# Reshaping a minibinder's interface with a DUF98 protein

The target is a DUF98 domain-containing protein from Aquificota, possibly a single domain of it. Its binding site is largely helical, with hydrophobic side chains lying beside lysines and accessible backbone groups.

Target sequence: MGIFIEDLLNFGNLIDAELEIRLTGEELGKAYPDLNFDIRDGILRILTRKKVLFMSKSQEIRLSDADCTVRKDRETSRQWAFFKMLSRDGLEQVQKLEGFSREGEYLGIDVMKAVVLTDTYEKIPRQFRDKLLISRCKIGRDYLSVFFRFEK

Starting minibinder, 66 residues: EDLAERVFRYVLRVIEEEGDKGSELAKELIEYAKFIYEQYKSGKMSKEDVLFQLYIVYKFFKANNQ

Structure prediction before any mutation:
Amino acid sequence: MGIFIEDLLNFGNLIDAELEIRLTGEELGKAYPDLNFDIRDGILRILTRKKVLFMSKSQEIRLSDADCTVRKDRETSRQWAFFKMLSRDGLEQVQKLEGFSREGEYLGIDVMKAVVLTDTYEKIPRQFRDKLLISRCKIGRDYLSVFFRFEK
Amino acid sequence: EDLAERVFRYVLRVIEEEGDKGSELAKELIEYAKFIYEQYKSGKMSKEDVLFQLYIVYKFFKANNQ
């Protein structure tokens, strides 16, 4: 009897956890092959190259999850996550790319483009996928966490 | 004992107790949960996969029931 109660408590904690899909920089790069992503210690870096005369110069946008917001575009159903920019070197190029949007100090990213490529997403039965809404994002040590809830 | 079996029974109990009597949603989710659990028992679905699928069923039920 005590073992059963303990198992229910452990399962209850697991069941209450938000649905989470983790994205590595490599997985983000699969969704956006013209860019390189590095995730390290709570910072998401977008690496680009700028051609200057006869050489290439590396540029870097650094993103934090401070005051991160999420939004679903009503018309396209596209889901955006907006990350605060700590540096903007390369922003001119990136903000023009499909799947990116600038709003003030924030860079919006269509993270669902990467989420749909993950093994975890593929395991969600198709009848449930259309009801997934991003609830929040968090930049971890070496991955971006995308959390979901089901739309009513 | 078997975590997958415990989770399966818990999910069914929640849907049966909290679902509206005669609810099409509850009936469809119960039938689906039974199907994926049988896939696990027959060896066609891993323990990790059936746990994930039961978790999805549970979360969907809670979001859409009442």

Nothing here is measured experimentally; structures and binding effects alike are computational predictions.

Binder helix 1 meets the target's F11, and helix 2 meets its P125 and F128. Helix 3 supplies most of the interface, reaching target residues that include I15, L19, K123, F128 and F150. Each mutant is made from the best design so far, called the working design, and compared with it.

## 1. V11Y + Q53F

With V11Y + Q53F, the binder is predicted to hold the target far less firmly. Binder V11, in helix 1, has no steady target contact, while Q53, in helix 3, hydrogen-bonds to the backbone of target K123 and rests against P125. Phenylalanine cannot form that bond, and tyrosine might crowd the binder's fold. The mutant cannot be placed reliably on the target, and neither mutation can be blamed alone.

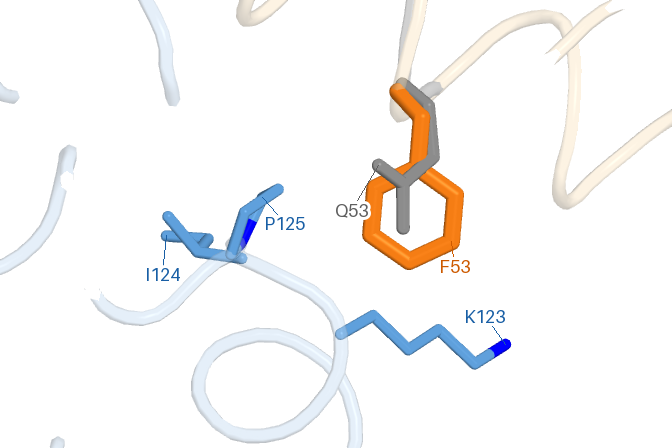
Q53F overlaid on the earlier pose near target K123, I124 and P125, with the old side chain gray, the new one orange and target residues blue. These views use one predicted model apiece and draw its polar contacts as dashes; the description keeps to bonds found in a majority of the models.

## 2. Y55H

The predicted outcome of Y55H is an essentially unchanged complex. Binder Y55, in helix 3, hydrogen-bonds to the target backbone at A17 and L19. Histidine keeps the A17 bond and touches both residues, which may offset the missing bond. Binder F52 also loses target L19, and binder Q53 loses target P125. The starting design stays.

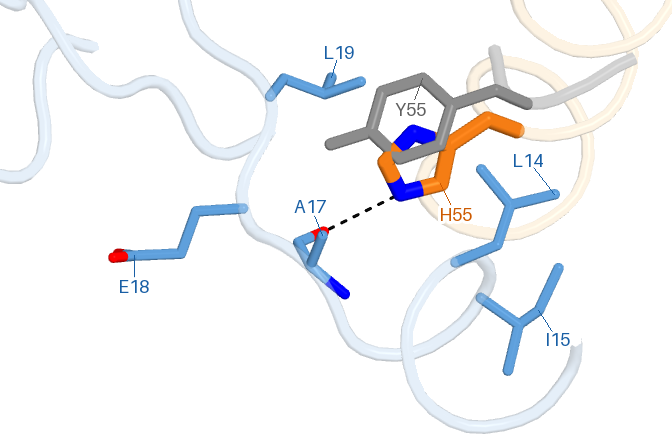
Y55H beside target L14, I15, A17, E18 and L19.

## 3. Y55N

The binder with Y55N is a comparable hit to the working design in the predictions. The shorter asparagine gives up tyrosine's backbone hydrogen bonds and touches target L14, while packing elsewhere shows both gains and losses. Those bonds therefore seem dispensable, or at least replaceable. Y55 is retained.

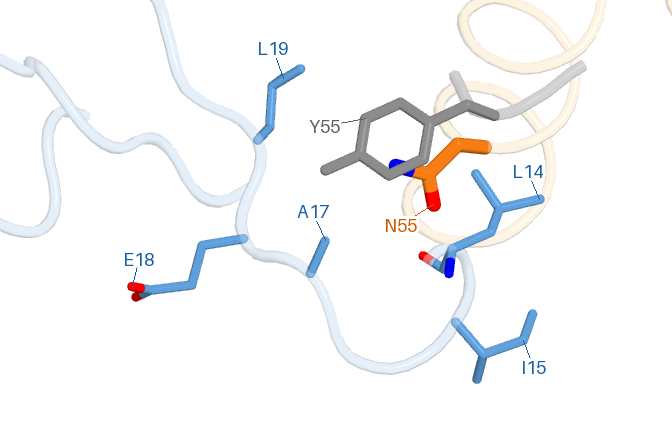
Y55N with target L14, A17 and L19.

## 4. Y58W

Set against the working design, Y58W roughly matches its predicted binding. Either ring at this helix 3 position lies against target I15, so the larger tryptophan finds no new partner. Elsewhere, binder Q53 loses its hydrogen bond to target K123. The mutation is not kept.

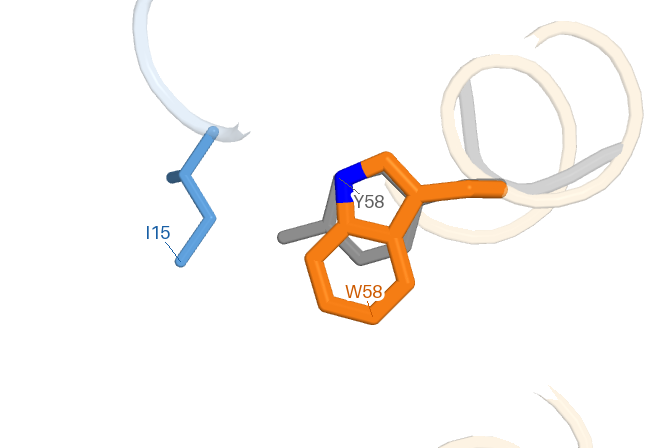
Y58W next to target I15.

## 5. Y32F

With Y32F, the binder is predicted to hold the target far more firmly. This helix 2 ring loses only its hydroxyl and still sits against target P125 and F128. New contacts appear on helix 3, where binder I56 reaches target I124 and binder V57 reaches target F128.

Burying a hydroxyl without a hydrogen-bond partner is costly, so removing it plausibly lets both helices settle onto this nonpolar patch. The mutant becomes the working design.

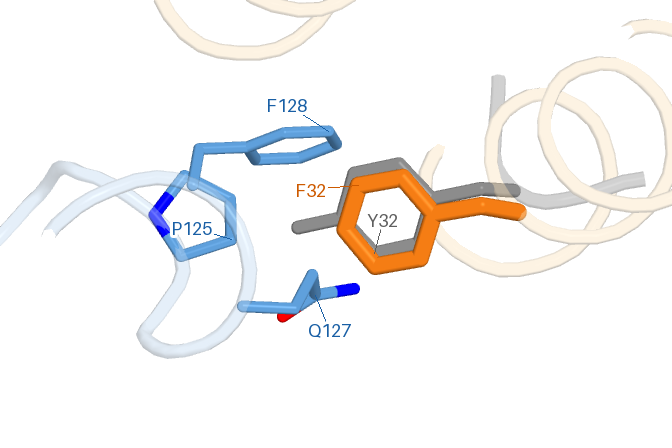
Y32F beside target P125, Q127 and F128.

## 6. F32E + F60L

F32E + F60L is computed to destabilize the complex greatly. Glutamate hydrogen-bonds to target Q127 and still touches F128, but loses P125. Leucine, in helix 3, keeps the partners of binder F60, namely target F128, K131 and F150. Binder I56 loses target L19, and binder V57 loses target F128. A new polar bond apparently cannot repay the loss of aromatic packing, though the mutations' shares are unknown.

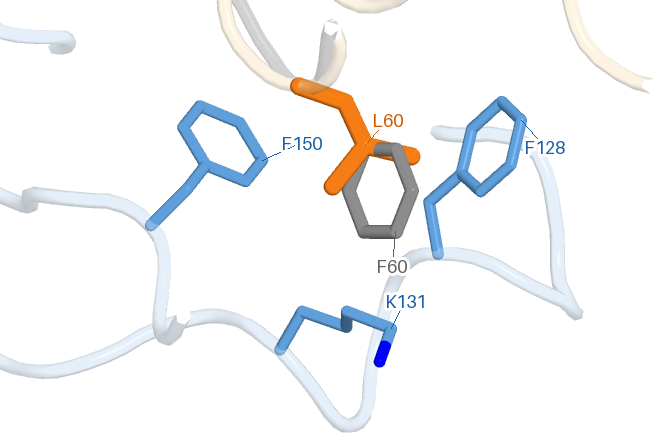
F60L among target F128, K131 and F150.

## 7. F60K

The binder with F60K is a far weaker predicted hit than the working design. A ring nestled among target F128, K131 and F150 gives way to a flexible, positively charged chain. No dependable bound arrangement emerges, but charge is likely unwelcome between aromatic rings and beside another lysine.

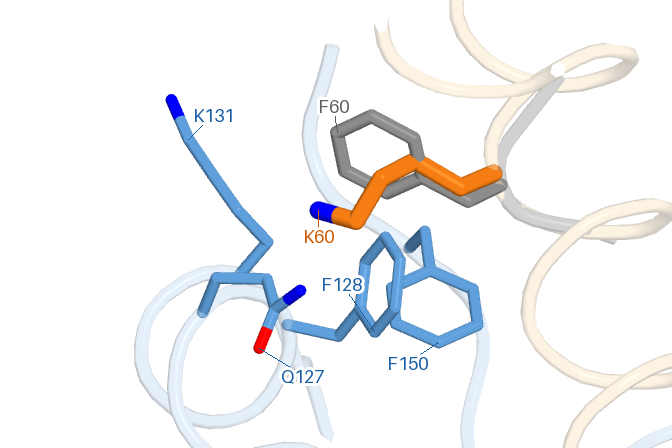
F60K superimposed on the earlier pose, with target Q127, F128, K131 and F150.

## 8. F32E + Q53L

In predicted binding, F32E + Q53L underperforms the working design by a wide margin. Glutamate again trades contact with target P125 for a hydrogen bond to Q127. Leucine preserves glutamine's contact with target P125 but cannot bond to the K123 backbone. Both poor results with F32E suggest that this patch disfavors a carboxylate, although that mutation is not tested alone.

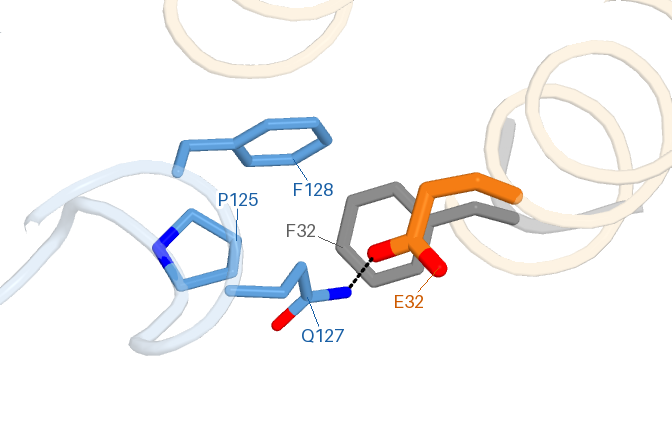
F32E near target P125, Q127 and F128.

## 9. F60L + A63Y

With F60L + A63Y, the binder is expected to grip the target much less firmly. Binder F60 and A63, about a turn apart on helix 3, both touch target F150. Shrinking one while enlarging the other may spoil the fit around that ring, but the mutant's placement is too uncertain to show this or to separate the effects.

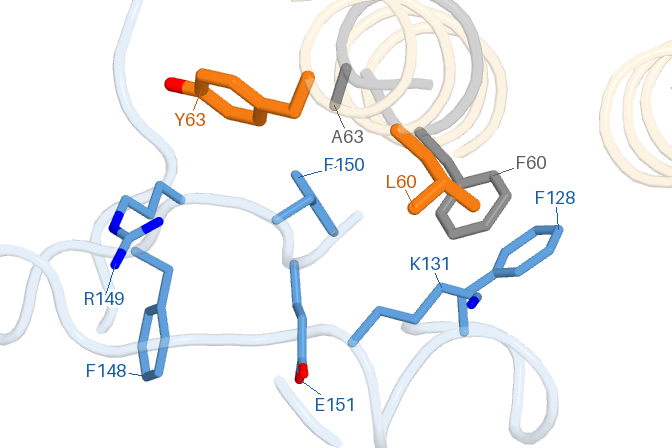
F60L + A63Y with target F128, K131, F150 and neighboring residues.

## 10. Q53S + F60I

The computed outcome of Q53S + F60I is a strongly destabilized complex. Serine may be too short to reach the backbone of target K123, and branched isoleucine lacks the flat face that phenylalanine offers target F128 and F150. Either could matter, and the model gives no trustworthy contacts for this mutant.

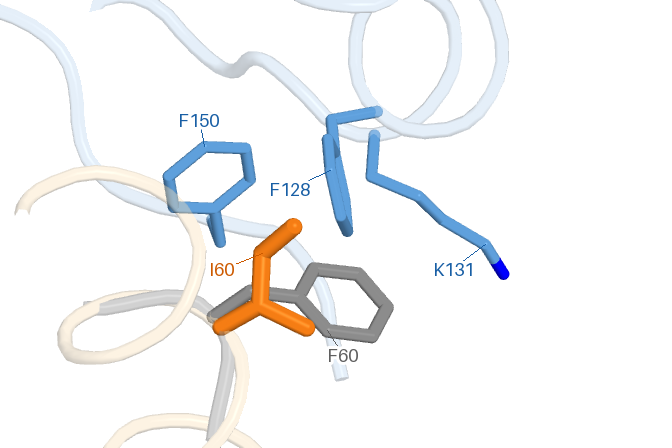
F60I laid over the earlier pose beside target F128, K131 and F150.

## 11. L3Y + F52L

The binder with L3Y + F52L is predicted to be a weaker hit. In helix 1, tyrosine replaces a leucine with no steady contact, touching target L9, N10 and F11 and hydrogen-bonding to the L9 and F11 backbone. In helix 3, F52 spans target L19, T120, K123 and I124, whereas leucine reaches only K123.

The contacts gained with Y32F also disappear. Lost central packing seems to outweigh additions at the edge, though neither mutation is isolated.

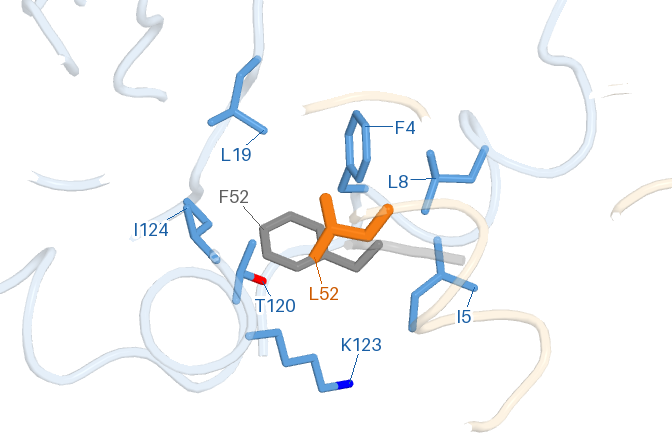
F52L amid target residues including L19, T120, K123 and I124.

## 12. Q66N

Compared with the working design, Q66N comes out about level in predicted binding. The binder's last residue sits in a loop and only grazes target K152 with either amide, so shortening it probably has little to disturb. Q66 stays.

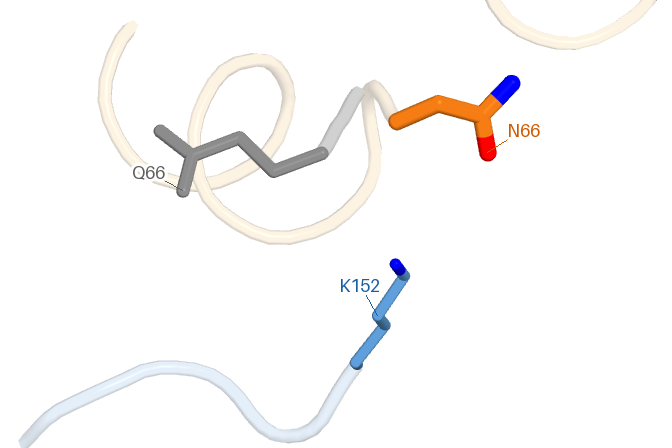
Q66N near target K152.

## 13. D49E

With D49E, the modelled binder holds the target less firmly. Binder D49, in helix 3, forms a salt bridge with target K123. Glutamate has the same charge yet makes no lasting contact, and binder I56 and V57 lose target I124 and F128, respectively. The extra methylene probably misplaces the carboxylate: a salt bridge needs geometry as well as charge.

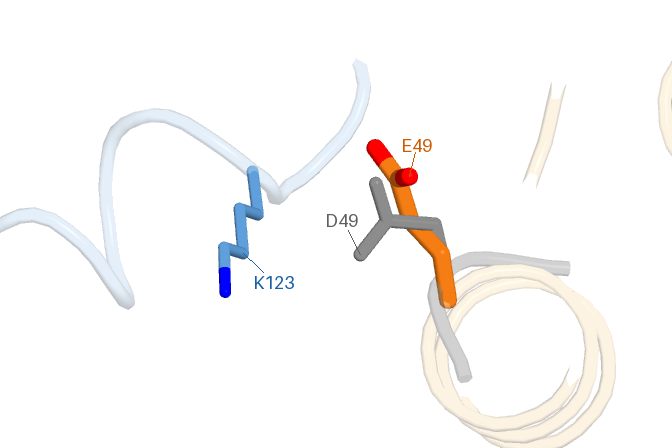
D49E beside target K123.

## 14. F52Y

F52Y is predicted to destabilize the complex severely. Binder F52 sits among target L19, T120, K123 and I124, where an added hydroxyl may find neither room nor a polar partner. This remains an inference because the mutant has no well-defined binding mode, but it fits a snug site that leucine underfills.

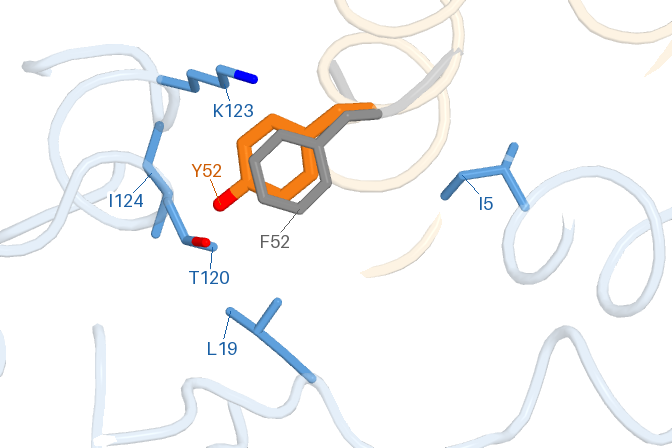
F52Y overlaid on the earlier pose with target I5, L19, T120, K123 and I124.

## 15. F60H

The binder with F60H is computed to be a much weaker hit. Histidine offers target F128, K131 and F150 a flat ring, but a smaller and more polar one, and the mutant's position on the target is unresolved. Taken with the other replacements here, this suggests a need for size and hydrophobicity together.

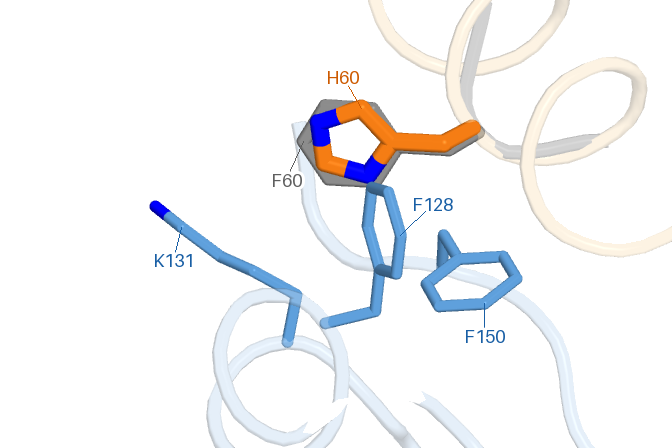
F60H superimposed on the earlier pose among target F128, K131 and F150.

## 16. L29Y

Against the working design, L29Y falls far short in predicted binding. Both side chains at this helix 2 position touch target F128, but with tyrosine the binder shifts. Binder Y55 no longer packs against target L19, nor binder I56 against target I124. The bulkier residue may act as a wedge, keeping its own contact while displacing others.

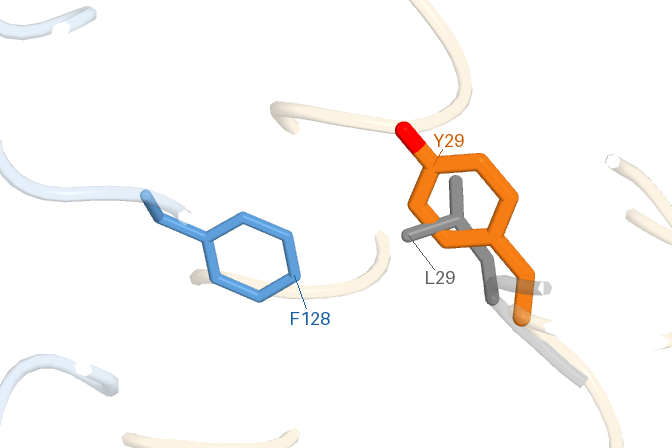
L29Y next to target F128.

## 17. K47R + N64Q

With K47R + N64Q, the binder is predicted to hold the target more firmly. Both positions lie in helix 3, and residue 47 makes no steady target contact before or after. N64 only brushes target E151 and K152, whereas the longer glutamine hydrogen-bonds to the E151 backbone and lies against K152.

Added reach is the likelier explanation, although a contribution from K47R cannot be excluded. Both mutations join Y32F in the working design.

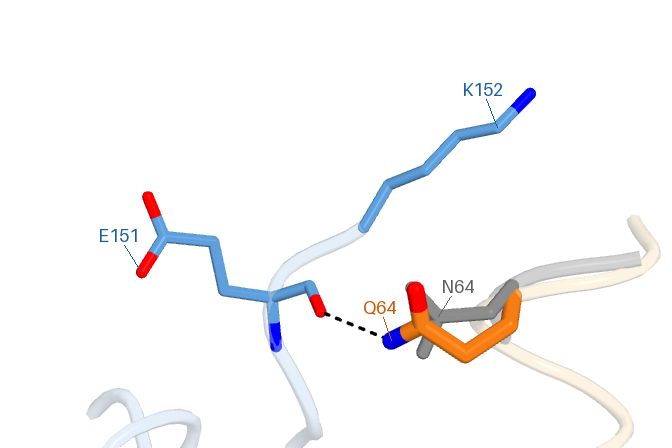
N64Q beside target E151 and K152.

## 18. E1D + Y55W

E1D + Y55W leaves the complex's predicted stability about the same. Binder residue 1, in a loop, has no steady contact either way. Tryptophan spreads across target F11, L14, A17, E18 and L19, exchanging tyrosine's backbone bonds for a bond to L14. Its position loses contact with target I15, and binder I56 loses target I124. Gains and losses appear to cancel, and the pair is not kept.

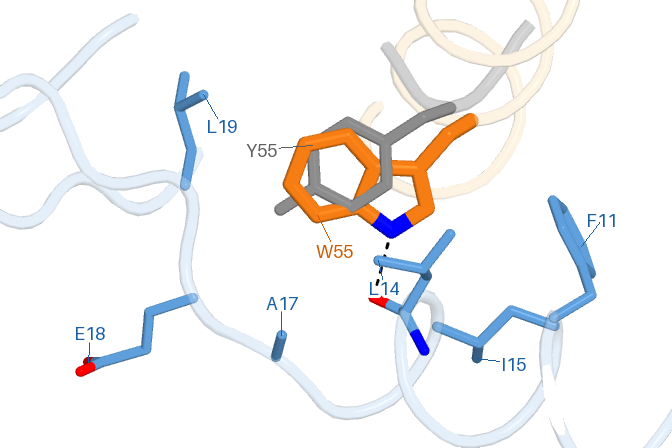
Y55W among target F11, L14, I15, A17, E18 and L19.

## 19. F32R

The binder with F32R is a weaker predicted hit than the working design. Arginine still touches target F128 but loses P125. Its long chain may stand in for part of the ring without covering the whole nonpolar patch. F32 remains.

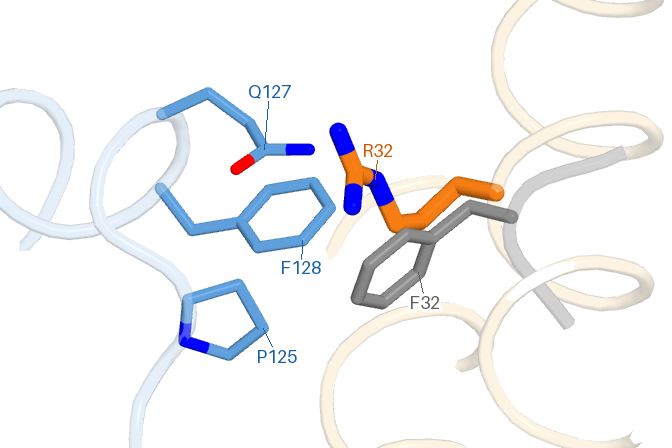
F32R near target P125, Q127 and F128.

## What this target wants from a binder

The best design overall carries Y32F + K47R + N64Q. It is predicted to bind far better than the start, with a confidently modelled interface.

Final sequence: EDLAERVFRYVLRVIEEEGDKGSELAKELIEFAKFIYEQYKSGKMSREDVLFQLYIVYKFFKAQNQ

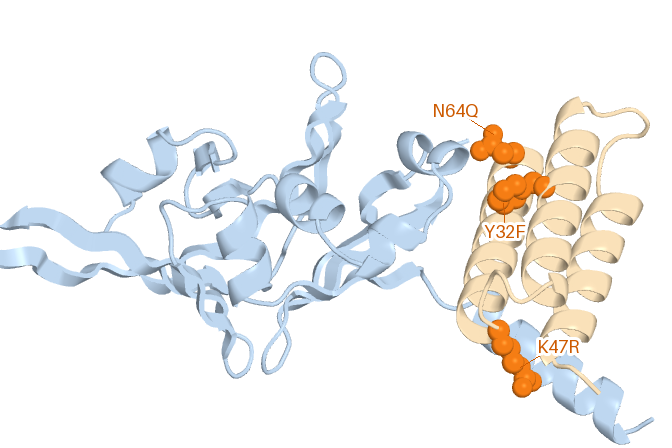
The final complex, with the target pale blue, the binder pale orange and side chains that differ from the start as orange spheres.

The predictions favor a hydrophobic center with phenylalanine at binder positions 32, 52 and 60. F32 covers target P125 and F128, F52 fits beside target L19 and I124, and F60 meets target F128 and F150. Binder L29, I56, V57 and A63 complete this packing, while V7 and Y10 rest on target F11.

Around that center, they favor polar side chains of suitable length: binder D49 for the salt bridge to target K123, Q53 for that lysine's backbone, and Q64 for the backbone of target E151. Evidence for both glutamines comes only from paired mutations. Binder positions 55, 58 and 66 tolerate the replacements tried, without predicted gain.

The predictions argue against hydroxyls, charges or polar rings at the central phenylalanines, extra bulk at position 29, and a longer acid at position 49. They favor new contacts at the rim when the central packing stays intact.